User: Here is the target, a bacterial DUF6883 domain-containing protein: MSLDYIFKPGADHGKNVVFESLGYTADDSATLSEIWQTQAAQKYANGDFTLGKADQYGQRINIEIALPGKGGASRQTSYLQSGWMIQPDGSLKLNTPFSGFTRSRP
Here is the starting binder, an antibody Fv: VH: QITLKESGPTLVKPTQTLTLTCTVSGFSLTEYPVHWIRQPPGKALEWLGVILPDDNKRYNAAFMSRLTITKDNSKNQVVLTMNNMDPVDTATYYCARNYGSSSHFAYWGQGTLVTVSS VL: DIQMTQSPSSLSASVGDRVTITCKASQDVLFFVAWYQQKPGKAPKLLIYDSSTRATGVPDRFSGSGYGTDFTFTISSLQPEDIATYFCQQSNKLPKTFGQGTKLEIK

Predicted complex (target, then binder):
Amino acid sequence: MSLDYIFKPGADHGKNVVFESLGYTADDSATLSEIWQTQAAQKYANGDFTLGKADQYGQRINIEIALPGKGGASRQTSYLQSGWMIQPDGSLKLNTPFSGFTRSRP
Amino acid sequence: QITLKESGPTLVKPTQTLTLTCTVSGFSLTEYPVHWIRQPPGKALEWLGVILPDDNKRYNAAFMSRLTITKDNSKNQVVLTMNNMDPVDTATYYCARNYGSSSHFAYWGQGTLVTVSS
Amino acid sequence: DIQMTQSPSSLSASVGDRVTITCKASQDVLFFVAWYQQKPGKAPKLLIYDSSTRATGVPDRFSGSGYGTDFTFTISSLQPEDIATYFCQQSNKLPKTFGQGTKLEIK
């Protein structure tokens, strides 16, 4: 899974601004991918998710990612809703890395 | 308003099976998991298990041999069944729900005390 | 299972005092620790989650910190209504596990 595309200006409705406000840059793409994969795998195993829409492409789930800021934003944590598709073999495929905040920002 | 409420017997004899019902309101069991947690008098909370929106379950291994969690989505009910009750199972039993898709218990029932004695 | 060990088990303090409670995890739980308040005869109330994030409506005097295995919960200026038992809880791995609690008394 690669998140490099998030940091292209204007891509995906300007979602890069959210990550940049937390101190992340394109150089952090691999780190962000690890955070998403690690928290998604753990939260799915723990049952810490909600069920989303099911259609001809499969069953969706929502997983809250707790993303701590870095650098000057290190005391700030944002709570990002991510969308995943349950695959036929039971694995998760990232569908949407950020669909909105799950909580009011502090 | 999100609510959870436990109901069932308050007194059970040793070896009997406990059945508790959690009735929920303000959210759908087809979307949100529901957990069972208990607290023996004066002791730490113990997580028992969870039933997921797709009807899959996760159980605490310490209770797994005698614990079953089921649900009826249309009745907004989650049911805990625990076989072979013993006096050490005397506790307040709670059902609880996470905040959104988070991993934290923001919504709790008021709890029901179950006493296991002769 | 990940054991959560709380310290102290009980604490007596005066109104206005700074109160600190600690929790040690037997394994790395990253920042996935919550703190609950429980008053007699009541269900637990979530105060802090993800180590340091205050739940909605929780007064500013309640705070938390920590990462990995060592976690701290603080009441900056104790109030009479804060008489309760306080619990930590890890949610990094199943089973979710709780500290044994700290009973807080005034005086």
């Amino acid at each position: 899974m690669s998140l490099d595309y998030i940091f292209k200006p204007g891509a995906d409705h300007g979602k890069n601004v959210v990550f940049e406000s937390l101190g992340y840059t394109a150089d952090d793409s691999a780190t962000l991918s690890e955070i998403w994969q690690t928290q998604a795998a753990q939260k799915y195993a723990n049952g810490d998710f909600t069920l989303g829409k099911a259609d001809q492409y499969g069953q969706r789930i929502n997983i809250e990612i707790a993303l701590p800021g870095k650098g000057g934003a290190s005391r700030q944590t944002s709570y990002l809703q991510s969308g995943w598709m349950i695959q036929p073999d039971g694995s998760l495929k990232l569908n949407t890395p950020f669909s909105g905040f799950t909580r009011s920002r502090p | 308003q999100i609510t959870l409420k436990e109901s069932g017997p308050t007194l059970v004899k040793p070896t009997q099976t406990l059945t508790l019902t959690c009735t929920v309101s303000g959210f759908s069991l087809t979307e949100y998991p529901v957990h069972w947690i208990r607290q023996p008098p004066g002791k730490a909370l113990e997580w028992l298990g969870v039933i997921l929106p797709d009807d899959n379950k996760r159980y605490n291994a310490a209770f797994m041999s005698r614990l079953t969690i089921t649900k009826d989505n249309s009745k907004n009910q989650v049911v805990l069944t625990m076989n072979n009750m013993d006096p050490v199972d005397t506790a307040t039993y709670y059902c609880a729900r996470n905040y959104g898709s988070s991993s934290h218990f923001a919504y709790w029932g008021q709890g029901t005390l179950v006493t296991v004695s002769s | 299972d990940i054991q959560m060990t709380q310290s102290p088990s009980s604490l007596s303090a005066s109104v206005g005092d700074r109160v600190t409670i600690t929790c040690k995890a037997s394994q790395d739980v990253l920042f996935f620790v919550a703190w609950y308040q429980q008053k007699p005869g009541k269900a637990p109330k979530l105060l802090i989650y993800d180590s340091s994030t205050r739940a909605t409506g929780v007064p500013d005097r309640f705070s938390g910190s920590g990462y990995g295995t060592d976690f701290t919960f603080t009441i900056s200026s104790l109030q009479p209504e804060d008489i309760a038992t306080y619990f930590c809880q890890q949610s990094n791995k199943l089973p979710k596990t709780f500290g044994q609690g700290t009973k807080l008394e005034i005086k």
Where do they meet?

Reply: The site covers a target helix ending at Asn46, the following loop around Asp48, strand residues such as Leu51, Glu64 and Tyr79, and a loop carrying Arg103. Binder residues are marked VH or VL, unmarked ones belong to the target, and numbering is sequential along each chain. VH Asn98 and VL Lys96 engage Asp48, while VL CDR2 sits against Tyr79. Nothing here comes from an assay: structures and binding effects alike are predictions. Each mutant is compared with the parent, the best design so far.

User: Does VH E31R + VH N98K + VL T53S + VL K96R damage the interface?

Reply: Yes, predicted binding suffers badly. VH Lys98 trades a hydrogen bond to Asp48 for a salt bridge, while VL Arg96 keeps its own bridge there and reaches Asn46. VH Arg31 adds a hydrogen bond to Leu51, but VL Ser53 loses packing against Tyr79, and VH Ser103 against Asp48. Two long cations may crowd Asp48, though no mutation is tested separately.

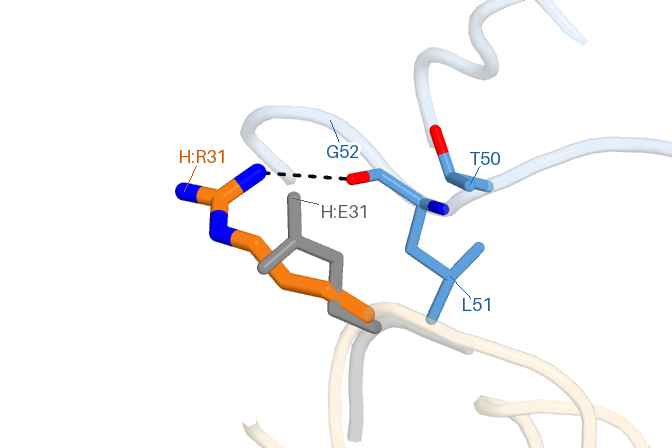
VH E31R beside Thr50, Leu51 and Gly52, with the old side chain gray, the new one orange and target residues blue. In every panel, a dashed line is a polar contact in that particular model; the text follows the consensus of the predictions, so the two can differ.

User: Describe how VH S103A binds compared with the parent.

Reply: It is predicted to bind more weakly. Both serine and alanine rest against Asp48 from this CDR3 position, so the contacts do not explain the loss. A hydroxyl may simply suit that charged neighbour better.

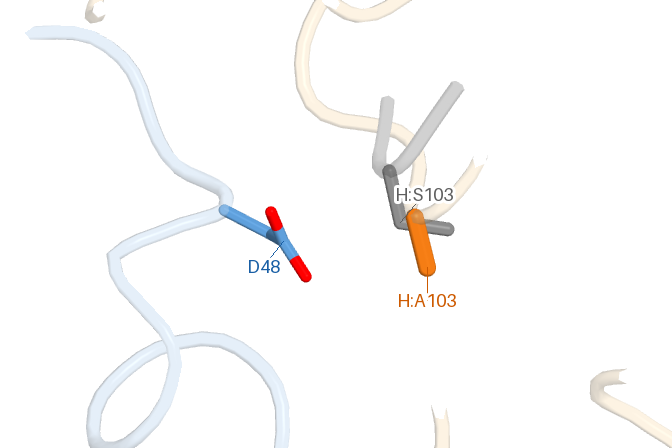
VH S103A beside Asp48.

User: Does binding get worse or better with VL D50V + VL L94R?

Reply: Much worse, by prediction. In the parent, VL Asp50 hydrogen-bonds to Tyr79 despite sitting near the like-charged Glu64, and VL Leu94 lies against Asn46. Valine cannot make that side-chain bond, but the mutant has no reliably modelled placement, so the cause is uncertain.

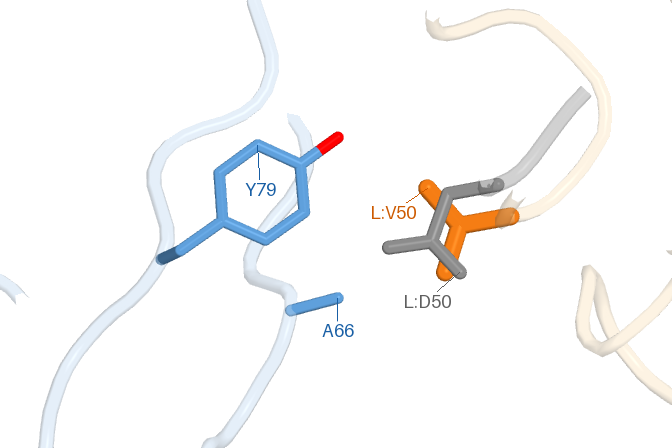
VL D50V with Ala66 and Tyr79.

User: Suppose someone swaps in VH S101Y + VH S102D. Is that an upgrade?

Reply: No, a predicted downgrade. VH Ser101 in CDR3 fits against Phe49 and Ile63 and bonds to the Glu64 backbone. Tyrosine instead spreads across Thr50, Asn62, Glu64 and Thr102 and bonds to Gln81, while VH Glu31 loses its backbone bond with Leu51. VH Asp102 makes little contact, but its charge may be unwelcome near Asp48 and Glu64.

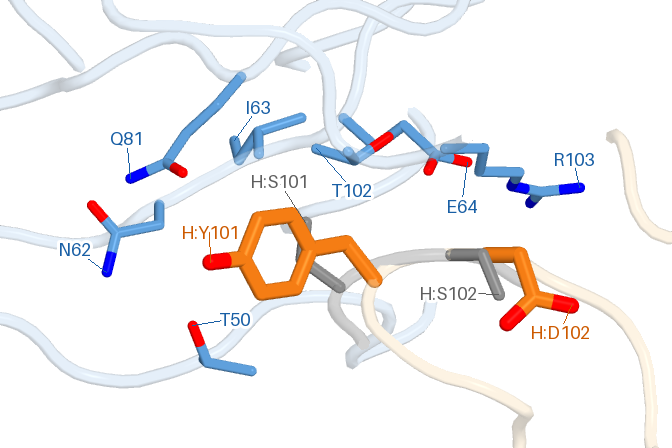
VH S101Y + VH S102D among Thr50, Asn62, Glu64, Gln81 and Arg103.

User: Could VH G100H give a tighter hold?

Reply: Yes, the modelled hold is tighter, and this mutant becomes the parent. The CDR3 glycine only grazes Thr50, whereas histidine lies against Thr102 and hydrogen-bonds to its backbone. The close approach of VL Asp50 to Glu64 also disappears. Either the new contact or the eased repulsion could account for the gain.

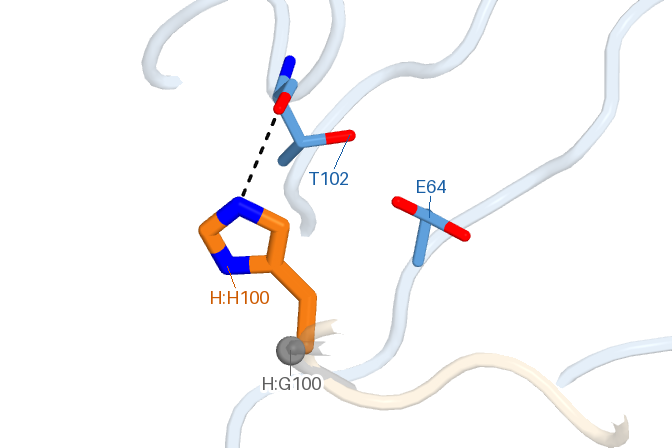
VH G100H with Glu64 and Thr102.

User: Tell me plainly whether VH H100G + VH H104P + VL F31L + VL N92F helps or harms.

Reply: It helps predicted binding, and all four mutations carry forward, including the return to glycine. In VL CDR3, Phe92 replaces hydrogen bonding to Gln42 with packing against Thr38 and Gln42, keeping the backbone bond to Asn46. VL Leu31 retains Ala66 but leaves Pro68, and neither VH Gly100 nor VH Pro104 makes lasting contact. The binder shifts, bringing VL Phe32 onto Lys43 and Ala66 and giving up VH contacts with Thr50 and Leu51. Aromatic packing along the helix may outweigh those losses, but the gain belongs to the set.

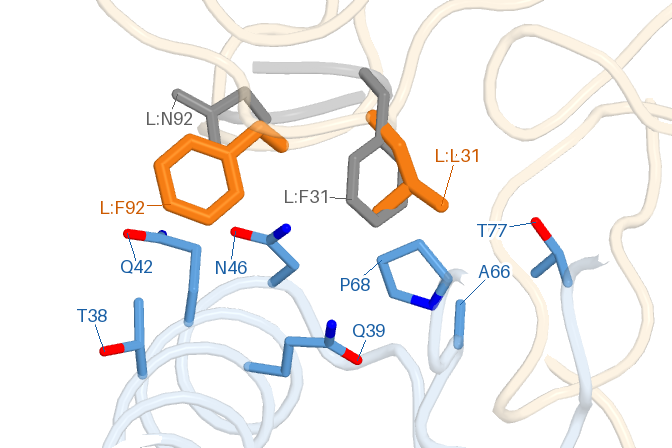
VL N92F + VL F31L with Thr38, Gln42, Asn46, Ala66 and Pro68.

User: Would VH D54E + VH R58K + VL F32V + VL S91E damage the interface?

Reply: Yes, binding is expected to suffer severely. The mutant cannot be placed with confidence, so only the old contacts offer clues. VH Arg58 bonds to the Ala45 backbone, and VL Phe32 covers Gln39, Lys43 and Ala66, a span valine probably cannot match. VL Glu91 might also repel the nearby Asp48.

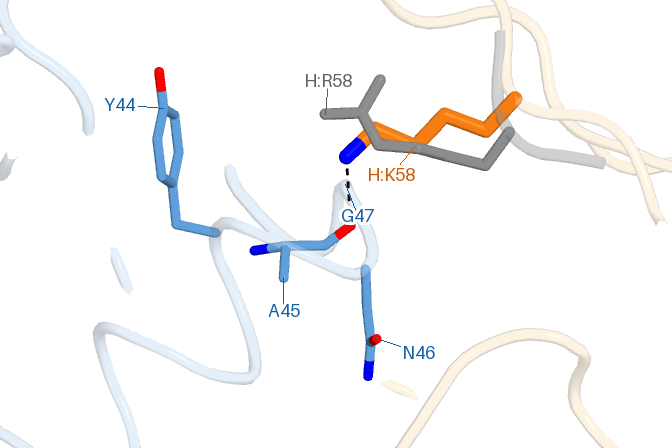
VH R58K beside Tyr44, Ala45, Asn46 and Gly47.

User: How does VH S102N compare with the parent?

Reply: Its computed binding is weaker. The serine only brushes Glu64, while asparagine hydrogen-bonds to it, so the contacts alone would suggest the opposite. Perhaps the bond does not repay the cost of stripping water from the amide.

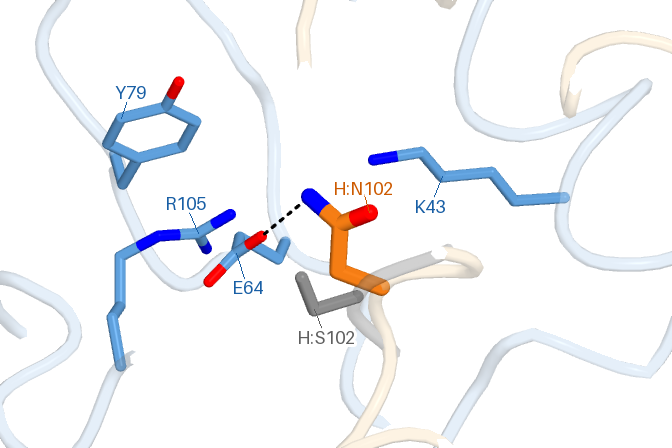
VH S102N with Lys43, Glu64, Tyr79 and Arg105.

User: Is binding worse or better with VH S101Q?

Reply: Most likely neither, the predictions say, so the parent stays. Glutamine exchanges the serine's contacts with Lys43 and Phe49 for packing against Glu64 and a bond to its backbone. VL Asp50 gains a salt bridge with Arg103, while VH Asn98 loses its bond to Asp48. The gains and losses appear to cancel.

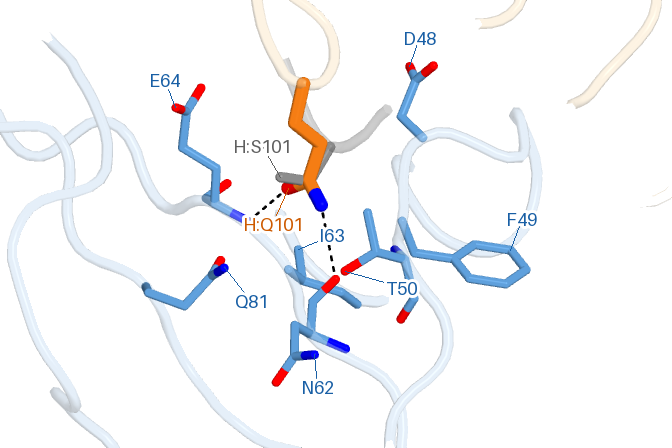
VH S101Q among Asp48, Phe49, Ile63 and Glu64.

User: Would VH S101Y on its own be an upgrade?

Reply: No, more of a predicted wash, and it is not kept. Tyrosine leaves Lys43 and Phe49 to lie across Thr50, Glu64, Gln81 and Thr102, so there seems to be room for a ring but no reward. This casts suspicion on VH S102D in the earlier pair, although the parent differs.

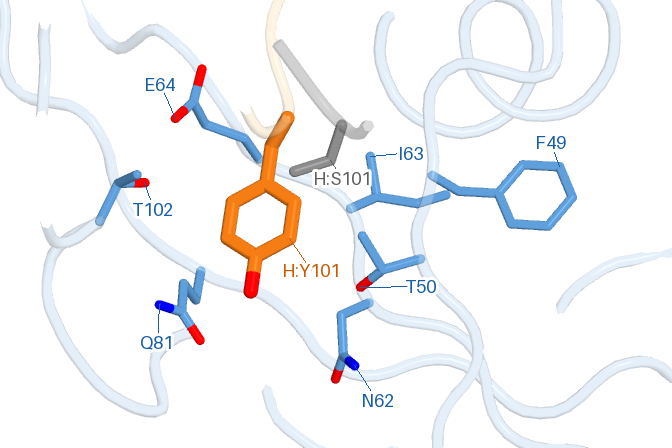
VH S101Y among Phe49, Thr50, Glu64, Gln81 and Thr102.

User: Could VH S101N + VL F32E tighten the hold?

Reply: No, the predicted hold is far looser. VH Asn101 stays against Phe49 and bonds to Asn62 and Gln81. In VL CDR1, Glu32 scarcely reaches Lys43, forfeiting the ring's packing against Gln39, Lys43 and Ala66, and VL Thr53 loses its bond to Tyr79. Since VH position 101 tolerates other residues, the missing ring is the likelier cause.

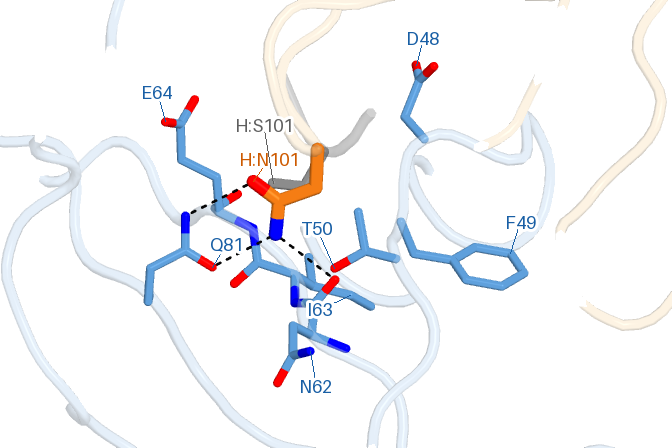
VH S101N with Phe49, Asn62, Glu64 and Gln81.

User: Plainly, does VH P104E + VL T53S help or harm?

Reply: It helps, by prediction, and becomes the parent. Where proline has no stable partner, VH Glu104 in CDR3 forms a salt bridge with Arg103. VL Ser53 keeps the hydrogen bond to Tyr79 and also settles against it, and VH Glu31, VH Tyr32 and VH Pro53 regain their contacts along Thr50 and Leu51. The charge pairing is a plausible explanation, though neither mutation is isolated.

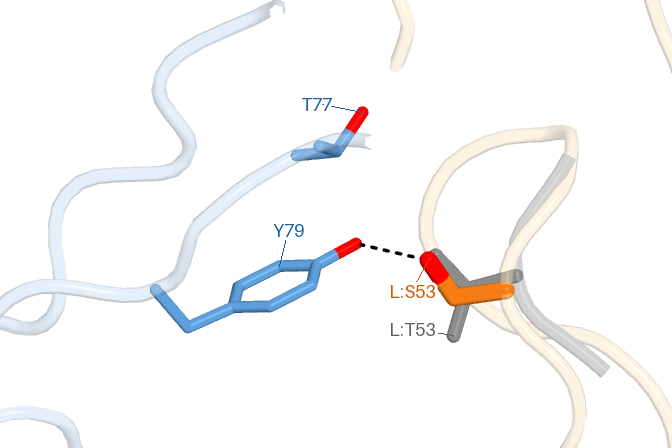
VL T53S beside Thr77 and Tyr79.

User: Does VH N98R + VH E104F + VL F92N + VL K96R damage the interface?

Reply: Yes, modelled binding suffers. VH Arg98 loses the bond to Asp48, VH Phe104 the bridge to Arg103, and VL Asn92 the packing against Gln42. VL Arg96 still pairs with Asp48 and adds a bond to Asn46, but the binder shifts and sheds contacts along Thr50 and Leu51. New hydrogen bonds elsewhere apparently do not compensate.

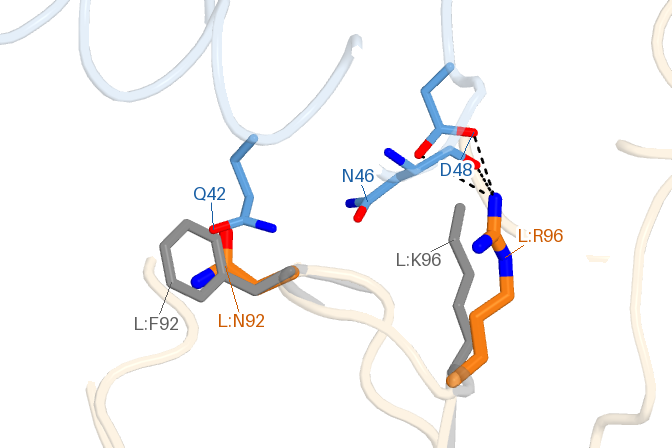
VL F92N + VL K96R with Gln42, Asn46 and Asp48.

User: Describe how VL S53R binds relative to the parent.

Reply: More weakly, according to the predictions. Arginine gains a salt bridge with Glu64, but drops the hydrogen bond to Tyr79 and approaches the like-charged Arg105. VH Tyr99 also moves from Arg103 to Arg105, and bonds to the Leu51 and Glu64 backbones disappear. A small hydroxyl side chain seems to fit here better.

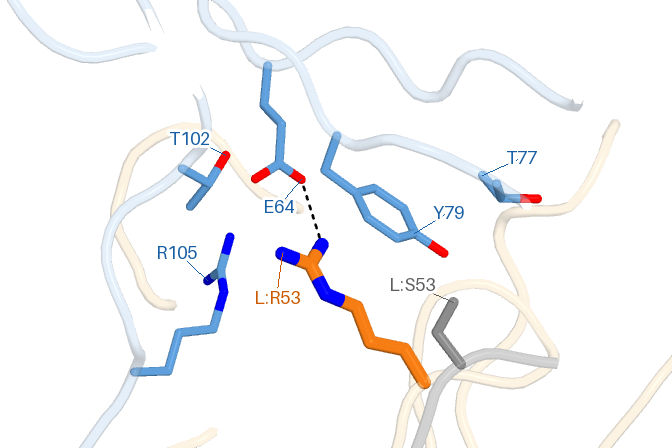
VL S53R with Glu64, Tyr79 and Arg105.

User: Is VH Y32K + VH S103D + VL L30F + VL L94K worse or better?

Reply: Far worse in predicted binding, with no trustworthy arrangement of the complex to inspect. In the parent, VH Tyr32 rests on Thr50, VH Ser103 on Asp48 and VL Leu94 on Asn46, while VL Leu30 is peripheral. An aspartate next to Asp48 would probably be repelled, but any of the four could contribute.

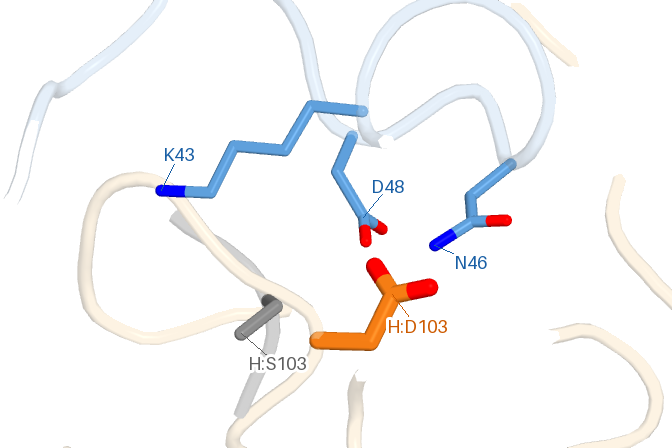
VH S103D laid onto the parent's pose, with Lys43, Asn46 and Asp48.

User: Suppose VH P53Y + VH R58I + VH S102R + VL Y49W goes in. Is that an upgrade?

Reply: No, a computed downgrade. VH Arg102 bridges to Glu64 but puts positive charge beside Arg103, the serine's hydrogen-bond partner. In the framework, VL Trp49 loses the tyrosine's packing against Tyr79 and Arg103. VH Ile58 touches Ala45 without bonding to it, and VH Tyr53 meets Phe49 instead of Leu51 as the binder shifts. The blame cannot be divided among them.

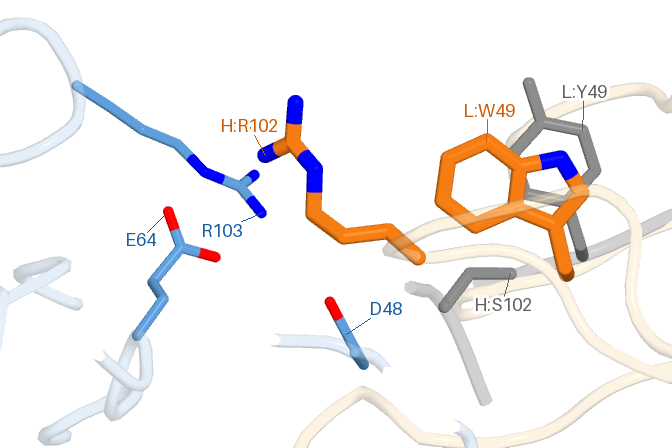
VH S102R + VL Y49W with Asp48, Glu64 and Arg103, the parent laid onto the mutant's pose.

User: Could VH E31K + VH E104F give a tighter hold?

Reply: No, a much looser hold is predicted. VH Lys31 in CDR1 loses the backbone pairing with Leu51, and VH Phe104 finds nothing to replace the bridge to Arg103. VH Ser101 also lets go of Ile63, and VH Ser102 of Arg103. Weakening two separate anchors at once may explain the size of the drop.

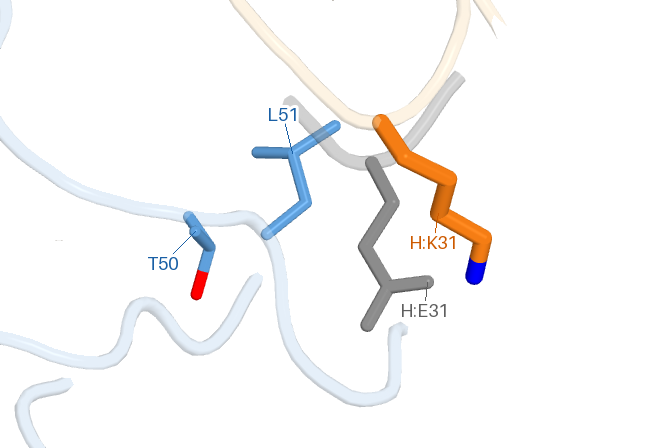
VH E31K beside Thr50 and Leu51.

User: Which design comes out best overall?

Reply: The parent carrying VH H104E + VL F31L + VL T53S + VL N92F relative to the start. It is predicted to bind far better than the starting Fv, with a confidently modelled interface.
Its sequence is: VH: QITLKESGPTLVKPTQTLTLTCTVSGFSLTEYPVHWIRQPPGKALEWLGVILPDDNKRYNAAFMSRLTITKDNSKNQVVLTMNNMDPVDTATYYCARNYGSSSEFAYWGQGTLVTVSS VL: DIQMTQSPSSLSASVGDRVTITCKASQDVLLFVAWYQQKPGKAPKLLIYDSSSRATGVPDRFSGSGYGTDFTFTISSLQPEDIATYFCQQSFKLPKTFGQGTKLEIK

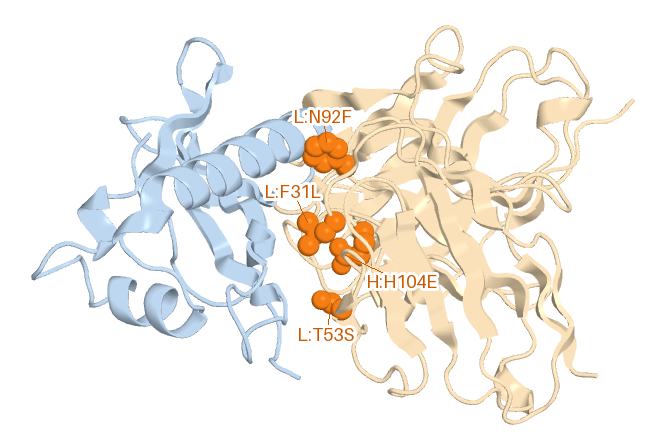
The whole final complex, with the target pale blue, the binder pale orange and side chains that differ from the start as orange spheres.

User: What does this target want from a binder?

Reply: The predictions favor matched partners for two loop charges: VL Lys96 and the neutral VH Asn98 at Asp48, and the acidic VH Glu104 at Arg103, which VH Tyr99 and VL Tyr49 also contact. Along the helix they favor nonpolar packing from VL Phe32, VL Phe92 and VL Leu94. On the strands, the best design keeps VH Glu31, VH Tyr32 and VH Pro53 along Thr50 and Leu51, and VL Leu31 on Ala66. These preferences are inferred from contacts and combined mutations.

Single mutations favor serine over the alternatives tried at VH 102, VH 103 and VL 53, while VH 101 accepts glutamine or tyrosine without gain. The predictions argue against adding acids near Asp48, adding cations near Arg103 or Arg105, and removing the VL Phe32 ring. They also discourage gaining a new hydrogen bond or salt bridge at the expense of contacts already in place.